The target is a histidine kinase/HSP90-like ATPase domain-containing protein from Actinoallomurus, possibly just one domain of it, and the starting design is a nanobody.

Target: MPAAPESVTQARRFAEGVLAEVAELDADHVDDVVLVVSELITNAVREVARLNRAQDDGRPVHLGLAVRPRWTHISAVDTAPDLPRETGHGPLPTSGRGIPIIRHLAAMTWVERADEHKTVHVVVTRTGVELTPEERESLKP

Starting design: DVQLQASGGGSVQAGGSLRLSCVASQNLSRFSTFGWYRQVPGSQRERVALIIEEYTRYAGSVEGRFTISRDNAKNSIYLQMNNLKPEDSAVYYCRARSKITYWGQGTQVTVSS

Backbone model:
């Protein structure tokens, strides 16, 4: 989807649609996932506007959802041309809108960097679920 | 056990204001997230406002008109609703969250044109 303000609404509706297809999801989990999606896409839209407003042709922001029995894995890919060209994985940055909200809702977060792109990963557990050490290890990059 | 008591609803003309209150039976410091939700019969419940630490978020339809706040000394969460519109009519619920989620009983808000 393009990195534009209306993309936040589209992303929220996409997440709601994906989650509605899964039986047995509780409403609180749906709310948490949708909120994380909204914050991630809002941050991506604002980052594109900050970096290259005059050349904004609606550069794509990619959203992925993987719904599992005990958690939902959310990924958002955005363009980050001004960031260091370091490749690898690291923690979620402390700056930016919505980061405190994401940190409160997530069981795990990490950032994957490659050249001009970054992928923010967020794992949100089902209500009342805590990841086991084995589950955490399996999710690590 | 945590109890949340929501109050402050009522009937008001469009353009008017109301302030909802939600009193917790325990110290607010035990919770990380507070919110207000609303529901019109036949529709899904929607989040209206959220507060985590000092950060707030609002539904687009109410931004600029509604303000969520908390008063730790009174164990209370508030929703100030200004410039009310008929489409704001709903049952409003407060929510507090730590490892599990707690809901208040609803309070009806009715906005007449």

Numbering runs sequentially along each chain, without an antibody scheme. All structures and binding outcomes here are predictions, with no measured affinities behind them.

The nanobody sits against a helical surface that is partly acidic and partly nonpolar. In its CDR2 loop, Ile52 touches target Ile101 and His104, Tyr55 rests on target Pro100, and Arg57 lies against target Ile101 while forming a salt bridge with target Glu39. In CDR3, Arg95 and Arg97 pair with target Asp28 and Asp32, respectively.

Every substitution is in the binder, and each variant is built on and compared with the incumbent, the best design so far.

Problem: How does the starting design respond to Thr33 to Ile, Glu54 to Asp and Thr101 to Ile?

Solution: The variant is a better predicted binder and becomes the incumbent. In CDR1, Thr33 has no steady contact, whereas Ile33 reaches target His104 and Leu105, plausibly burying nonpolar surface. In CDR3, Ile101 settles against target Asp28, which threonine only grazes. Position 54 stays free. Framework Tyr37 and Arg47 also gain polar contacts with target Asp31, and binder Leu50 meets target Ile101. No single substitution can take the credit.

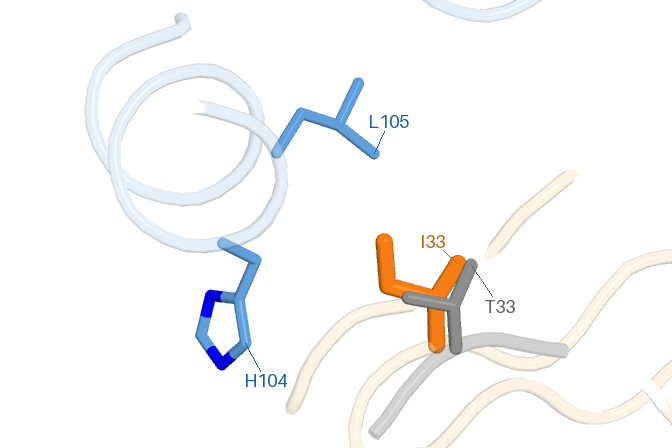
Thr33 to Ile near target His104 and Leu105, with the old side chain gray, the new one orange and target residues blue. Only one of the repeated predictions is pictured each time, with dashes for its possible hydrogen bonds; some don't hold up in repeat predictions, and the text doesn't count them.

Problem: What follows from Arg57 to Ser with Lys99 to Arg?

Solution: Predicted binding is weaker. Ser57 hydrogen-bonds to target Glu39 but lacks arginine's charge and no longer touches target Ile101. In CDR3, Arg99 fails to keep lysine's salt bridge to target Glu130. Either loss could contribute.

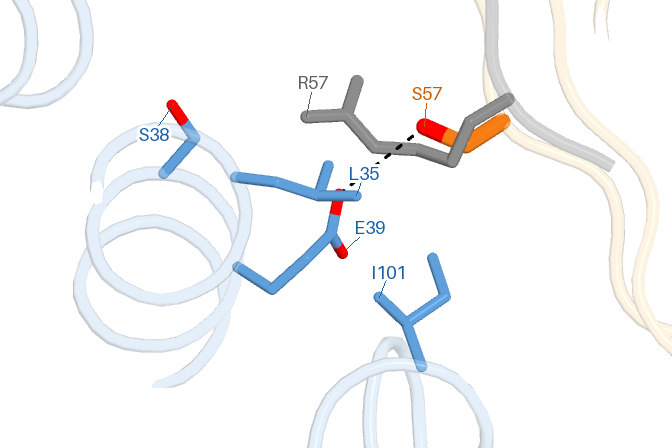
Arg57 to Ser near target Leu35, Ser38, Glu39 and Ile101.

Problem: Where do Ser32 to Asn and Ile52 to Val leave the design?

Solution: It ranks higher, and both substitutions carry forward. Their own partners are unchanged: target His104 for position 32, and target Pro100, Ile101 and His104 for position 52. Although a few contacts disappear elsewhere, binder Glu53 gains a salt bridge to target Arg103 and a hydrogen bond to target His104. The benefit may therefore come through a neighbor.

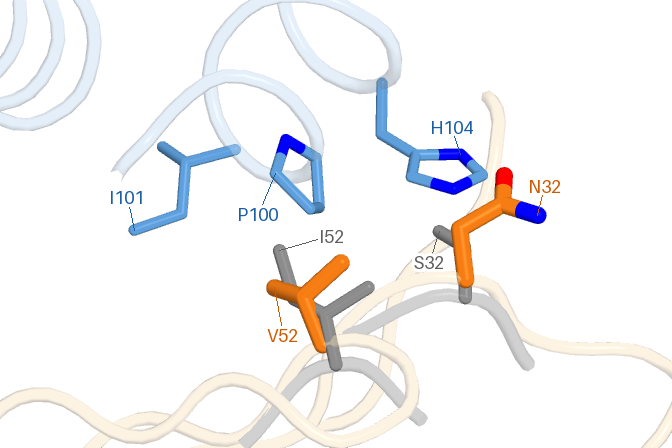
Ile52 to Val and Ser32 to Asn near target Pro100, Ile101 and His104.

Problem: What happens with Leu50 to Phe, Val52 to Ile and Arg95 to Tyr?

Solution: Predicted binding is far weaker, and the binder cannot be placed reliably. Tyrosine cannot reproduce Arg95's salt bridge to target Asp28, and phenylalanine may crowd the space Leu50 occupies by target Leu35 and Ile101. Ile52, present in earlier incumbents, is a less likely cause.

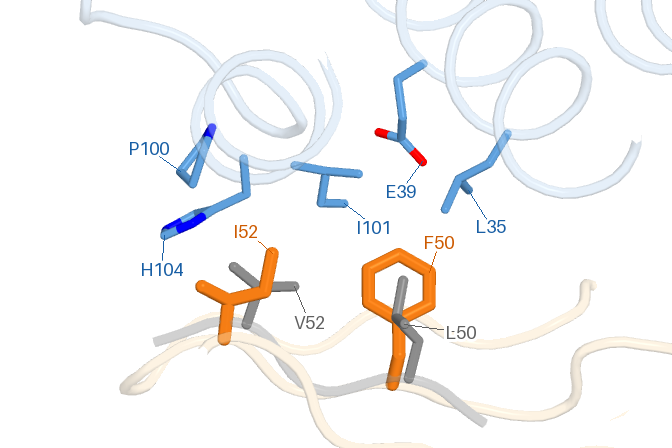
Val52 to Ile and Leu50 to Phe near target Leu35, Glu39, Pro100, Ile101 and His104.

Problem: How do Val52 to Phe, Glu53 to Tyr and Lys99 to His fare together?

Solution: The variant ranks far lower, and its pose shifts. Phe52 keeps target Pro100 and Ile101 but loses His104. Tyr53 gives up glutamate's links to target Arg103 and His104, and His99 drops the bridge to target Glu130. Removing two charge pairs at once plausibly loosens the fit.

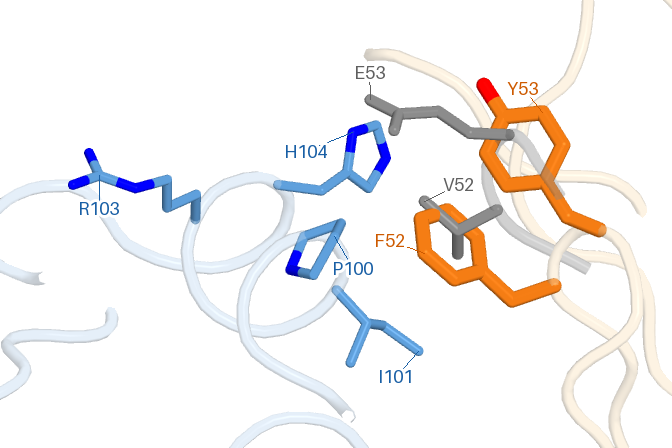
Val52 to Phe and Glu53 to Tyr near target Pro100, Ile101, Arg103 and His104.

Problem: What is the effect of Arg95 to Tyr with Arg97 to Ser?

Solution: This is a much poorer predicted binder, with no dependable placement. Both positive partners for target Asp28 and Asp32 are gone from CDR3. That suggests the acidic patch needs countercharge, though it does not separate the two arginines.

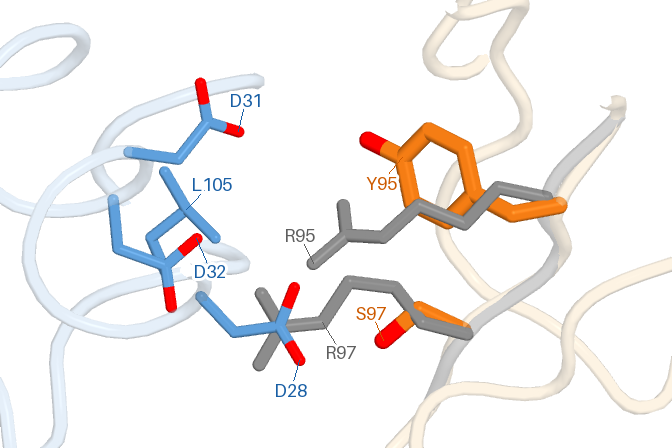
Arg95 to Tyr and Arg97 to Ser, overlaid on the incumbent's pose, near target Asp28, Asp31, Asp32 and Leu105.

Problem: What comes of Val52 to Phe, Arg57 to Leu and Ile101 to Asn?

Solution: Predicted binding is about the same, so the incumbent stays. In a shifted pose, Leu57 leaves target Glu39 for target Arg12, Asp31, Val34 and Leu35. Phe52 keeps all of valine's partners, while Asn101 lets go of target Asp28. Binder Ile33 and Tyr37 lose contacts, but binder Asn32 gains a hydrogen bond to target His104. The new arrangement seems to offset its losses.

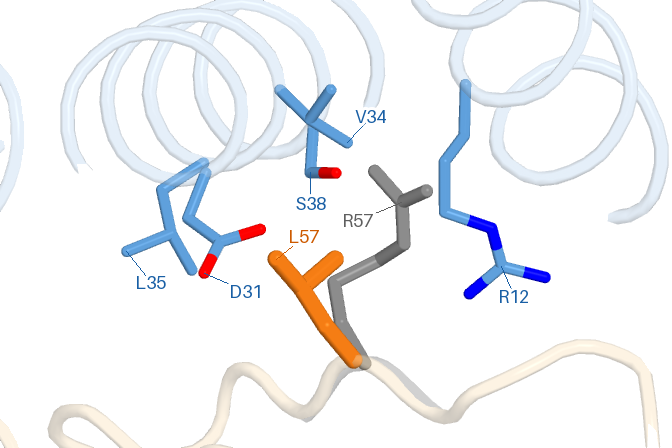
Arg57 to Leu, with the earlier binder overlaid on the new pose, near target Arg12, Asp31, Val34, Leu35 and Ser38.

Problem: How does the design take Ile33 to Lys, Arg95 to Met and Arg97 to Thr?

Solution: It ranks far lower, and its position becomes uncertain. Neutral residues again remove the bridges to target Asp28 and Asp32. Lysine also brings charge where isoleucine covers target His104 and Leu105, a likely mismatch.

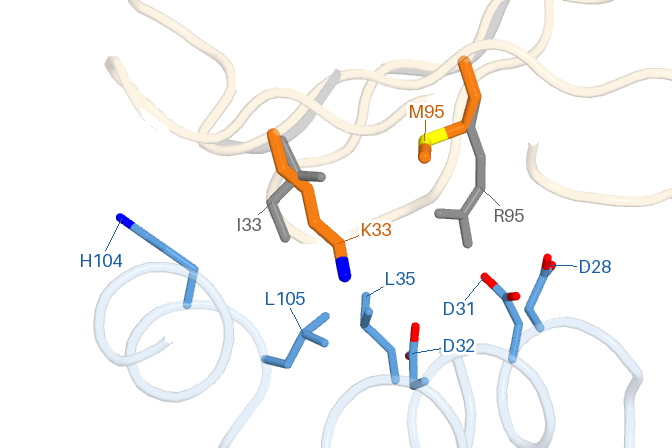
Ile33 to Lys and Arg95 to Met, overlaid on the incumbent's pose, near target Asp28, Asp31, Asp32, Leu35, His104 and Leu105.

Problem: What do Tyr55 to Leu, Arg57 to Lys and Lys99 to Arg do?

Solution: The ranking is essentially level, and the incumbent remains. Leu55 keeps only target Ile101, giving up tyrosine's hydrogen bond to target Glu39 and its contacts with target Arg97 and Gly98. Lys57 preserves the bridge to target Glu39, and this time Arg99 pairs with target Glu130. Conserved charges may explain the tolerance, and the tyrosine looks dispensable.

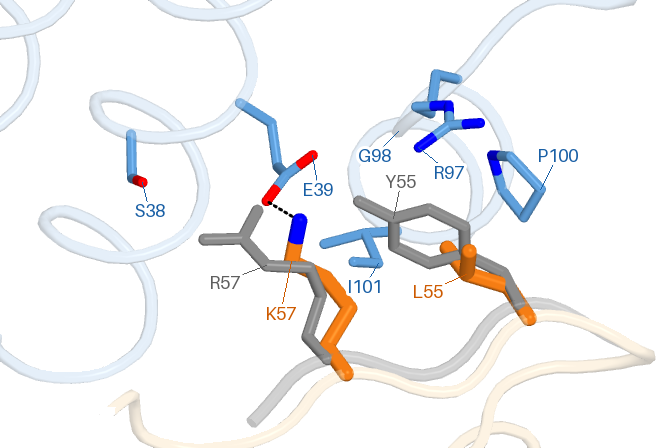
Tyr55 to Leu and Arg57 to Lys near target Ser38, Glu39, Arg97, Gly98, Pro100 and Ile101.

Problem: Where does a variant with Asn32 to Leu, Tyr55 to Arg and Arg95 to Ala rank?

Solution: It ranks far lower, without a trustworthy binding position. Alanine cannot pair with target Asp28, and Arg55 could be repelled by target Arg97, which the tyrosine touches. What Leu32 does near target His104 is unresolved.

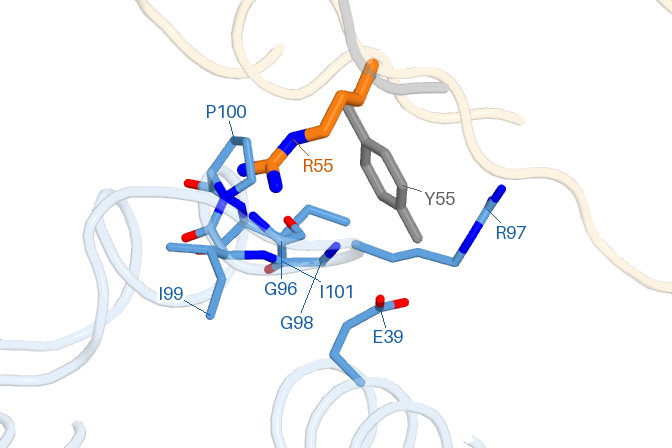
Tyr55 to Arg, overlaid on the incumbent's pose, near target Glu39 and the stretch from Gly96 to Ile101.

Problem: What results from Leu50 to Ile with Lys99 to Phe?

Solution: Predicted binding is little changed, and neither is adopted. Ile50 keeps leucine's nonpolar contacts with target Leu35 and Ile101. Phe99 trades the bridge to target Glu130 for a resting place along target Gly128, Val129 and Glu130, so that charge pair appears replaceable.

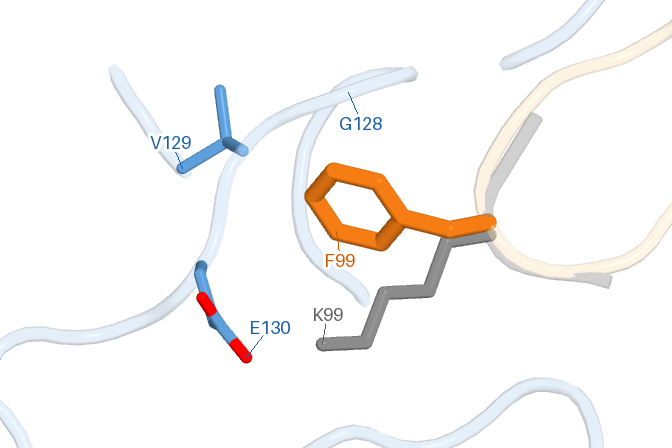
Lys99 to Phe near target Gly128, Val129 and Glu130.

Problem: How does Glu53 to Leu combine with Tyr55 to Asn?

Solution: The pair gives a far poorer predicted binder, whose placement is unclear. Leucine can make neither of glutamate's polar links to target Arg103 and His104. Asparagine removes the ring beside target Glu39, but since leucine is tolerated at 55, suspicion leans toward position 53.

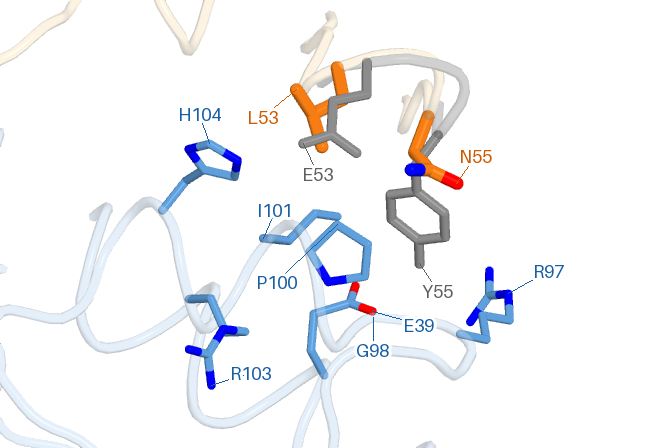
Tyr55 to Asn and Glu53 to Leu near target Glu39, Arg97, Gly98, Pro100, Ile101, Arg103 and His104.

Problem: What happens with Arg30 to Leu, Leu50 to Ile and Tyr55 to Gly?

Solution: Predicted binding is stronger, and this variant becomes the incumbent. Position 30 in CDR1 has no steady contact before or after, Ile50 retains only target Leu35, and Gly55 sheds all of tyrosine's contacts. However, binder Glu53 and Asp54 now lie against target Pro100, and Asp54 hydrogen-bonds to the backbone of target Gly98. Binder Val52 loses target Pro100 and His104, and Glu53 loses its salt bridge. Glycine may let CDR2 settle differently, though its effect is not isolated.

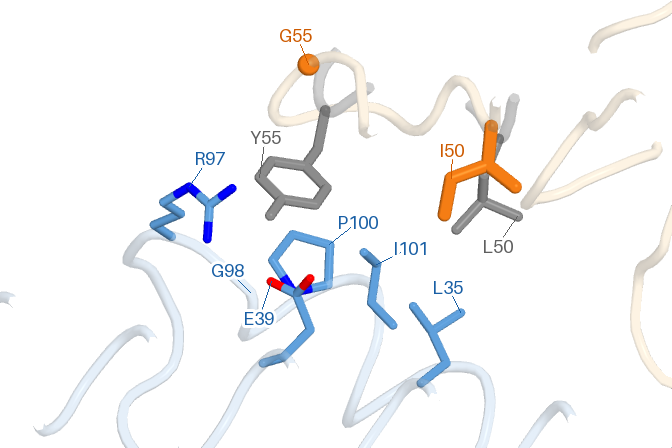
Tyr55 to Gly and Leu50 to Ile near target Leu35, Glu39, Arg97, Gly98, Pro100 and Ile101.

Problem: What follows from Glu53 to Asn, Arg57 to Tyr and Arg95 to Thr?

Solution: The variant ranks far lower, and no convincing pose emerges. Arg95 bridges both target Asp28 and Asp31 in the incumbent, and Arg57 bridges target Glu39. Neutral replacements forfeit all three pairings, while the shorter Asn53 may not reach target His104.

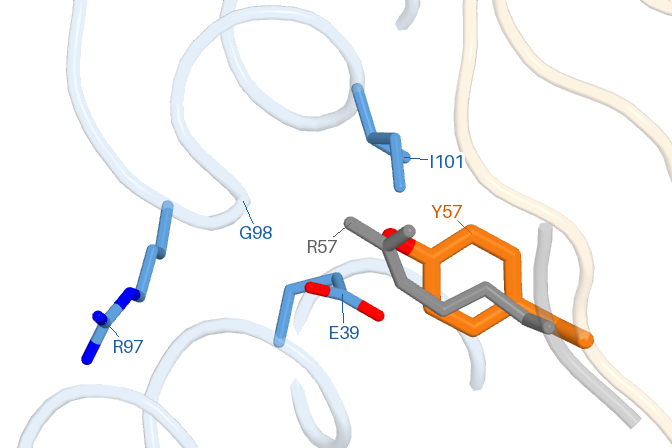
Arg57 to Tyr near target Glu39, Arg97, Gly98 and Ile101.

Problem: How do Asn32 to Lys, Arg57 to His and Arg95 to Asn fare?

Solution: Predicted binding is much weaker, with the docking left uncertain. Asparagine and the mostly uncharged histidine probably cannot sustain the same salt bridges. Lys32, at the position beside target His104, evidently does not make up for them.

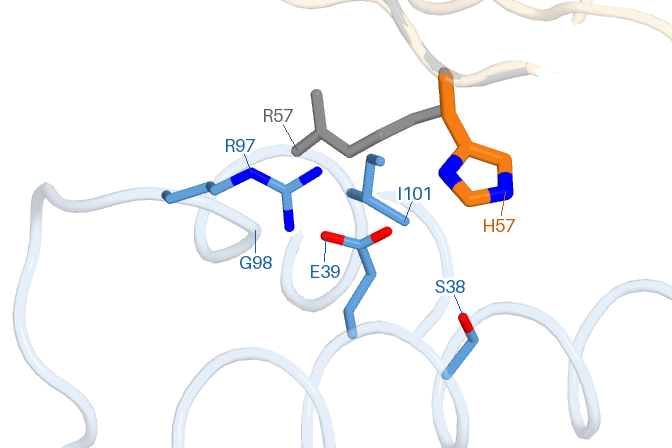
Arg57 to His, overlaid on the incumbent's pose, near target Ser38, Glu39, Arg97, Gly98 and Ile101.

Problem: What is the effect of Ile50 to Asn, Glu53 to Leu and Arg97 to Met?

Solution: This is a far poorer predicted binder, lacking a reliable pose. Asn50 puts a polar group by target Leu35, and Leu53 cannot hydrogen-bond to target His104. Methionine might mimic arginine's contact with target Leu105, but not its bridge to target Asp32. Keeping binder Arg95 is not enough here.

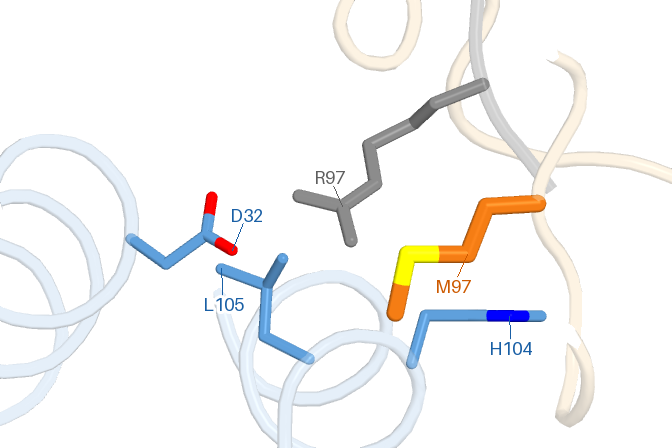
Arg97 to Met near target Asp32, His104 and Leu105.

Problem: What comes of Glu53 to Lys, Asp54 to Pro and Arg97 to Ser?

Solution: The design ranks far lower and cannot be positioned with confidence. Lys53 reverses the charge near target His104, proline removes the side chain suited to the target Gly98 backbone and may stiffen CDR2, and Ser97 abandons the bridge to target Asp32. Any of these could be costly.

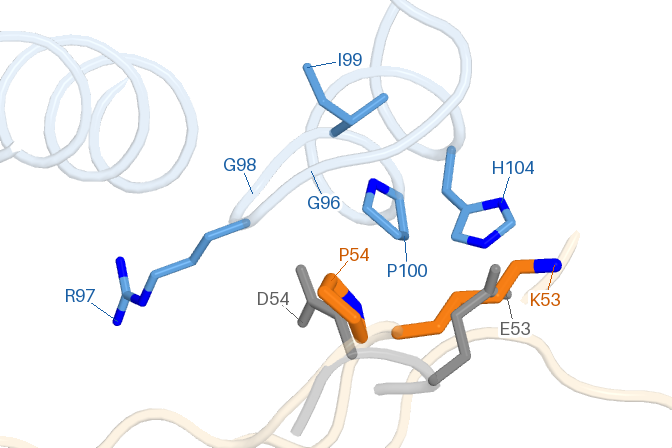
Asp54 to Pro and Glu53 to Lys, overlaid on the incumbent's pose, near target Gly96 through Pro100 and His104.

Problem: Where do Asn32 to Gln, Ile33 to Val and Arg57 to Asn leave the design?

Solution: Predicted binding is far weaker. Gln32 gains a hydrogen bond to target His104, but the smaller Val33 only brushes target His104 and Leu105. Asn57 still touches target Ile101, yet offers target Glu39 a hydrogen bond in place of a salt bridge. Binder Ile50 loses target Leu35, and binder Asp54 swaps its backbone hydrogen bond for a bridge to target Arg103. The losses apparently outweigh the gains.

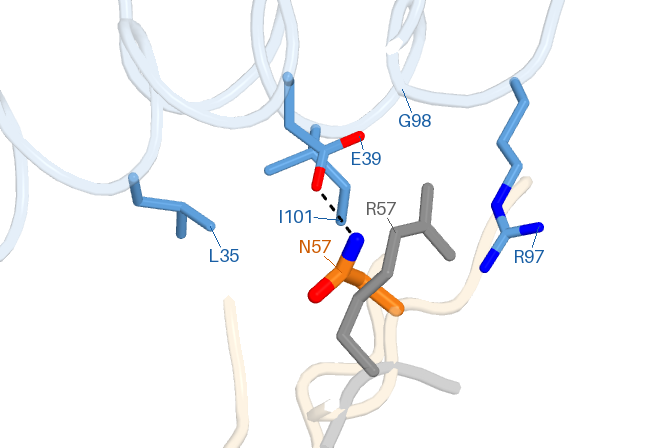
Arg57 to Asn near target Leu35, Glu39, Arg97, Gly98 and Ile101.

The best design overall is the incumbent that introduces Gly55. It differs from the start by Leu30, Asn32, Ile33, Ile50, Val52, Asp54, Gly55 and Ile101. It ranks far higher than the starting design, and its predicted interface is moderately confident.

Final design: DVQLQASGGGSVQAGGSLRLSCVASQNLSLFNIFGWYRQVPGSQRERVAIIVEDGTRYAGSVEGRFTISRDNAKNSIYLQMNNLKPEDSAVYYCRARSKIIYWGQGTQVTVSS

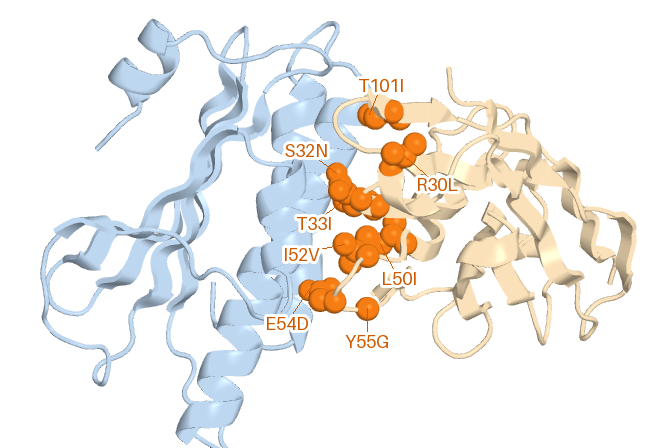
The whole final complex, with the target pale blue, the binder pale orange and side chains that differ from the start as orange spheres.

The predictions favor positive charge facing the target's acidic patch. Binder Arg95 and Arg97 cover target Asp28, Asp31 and Asp32, supported by framework Arg45, Arg47 and Tyr37. Every variant replacing either CDR3 arginine ranks far lower, although always alongside other substitutions. Binder position 57 suits arginine or lysine opposite target Glu39, even with target Arg97 nearby; leucine holds level only in a shifted pose.

They also favor aliphatic side chains on the nonpolar surface: binder Ile33 against target His104 and Leu105, Ile50 against target Leu35, and Val52 against target Ile101. Beside target Gly98, Pro100 and His104, the preferred arrangement is binder Glu53 and Asp54 as hydrogen-bonding partners, followed by a small Gly55. Binder position 99 is more permissive.

The changes to avoid, on these predictions, are neutralizing the CDR3 arginines, replacing Glu53, putting short polar residues at 57, and shrinking or charging Ile33. Because substitutions come in groups, these remain inferences about individual positions.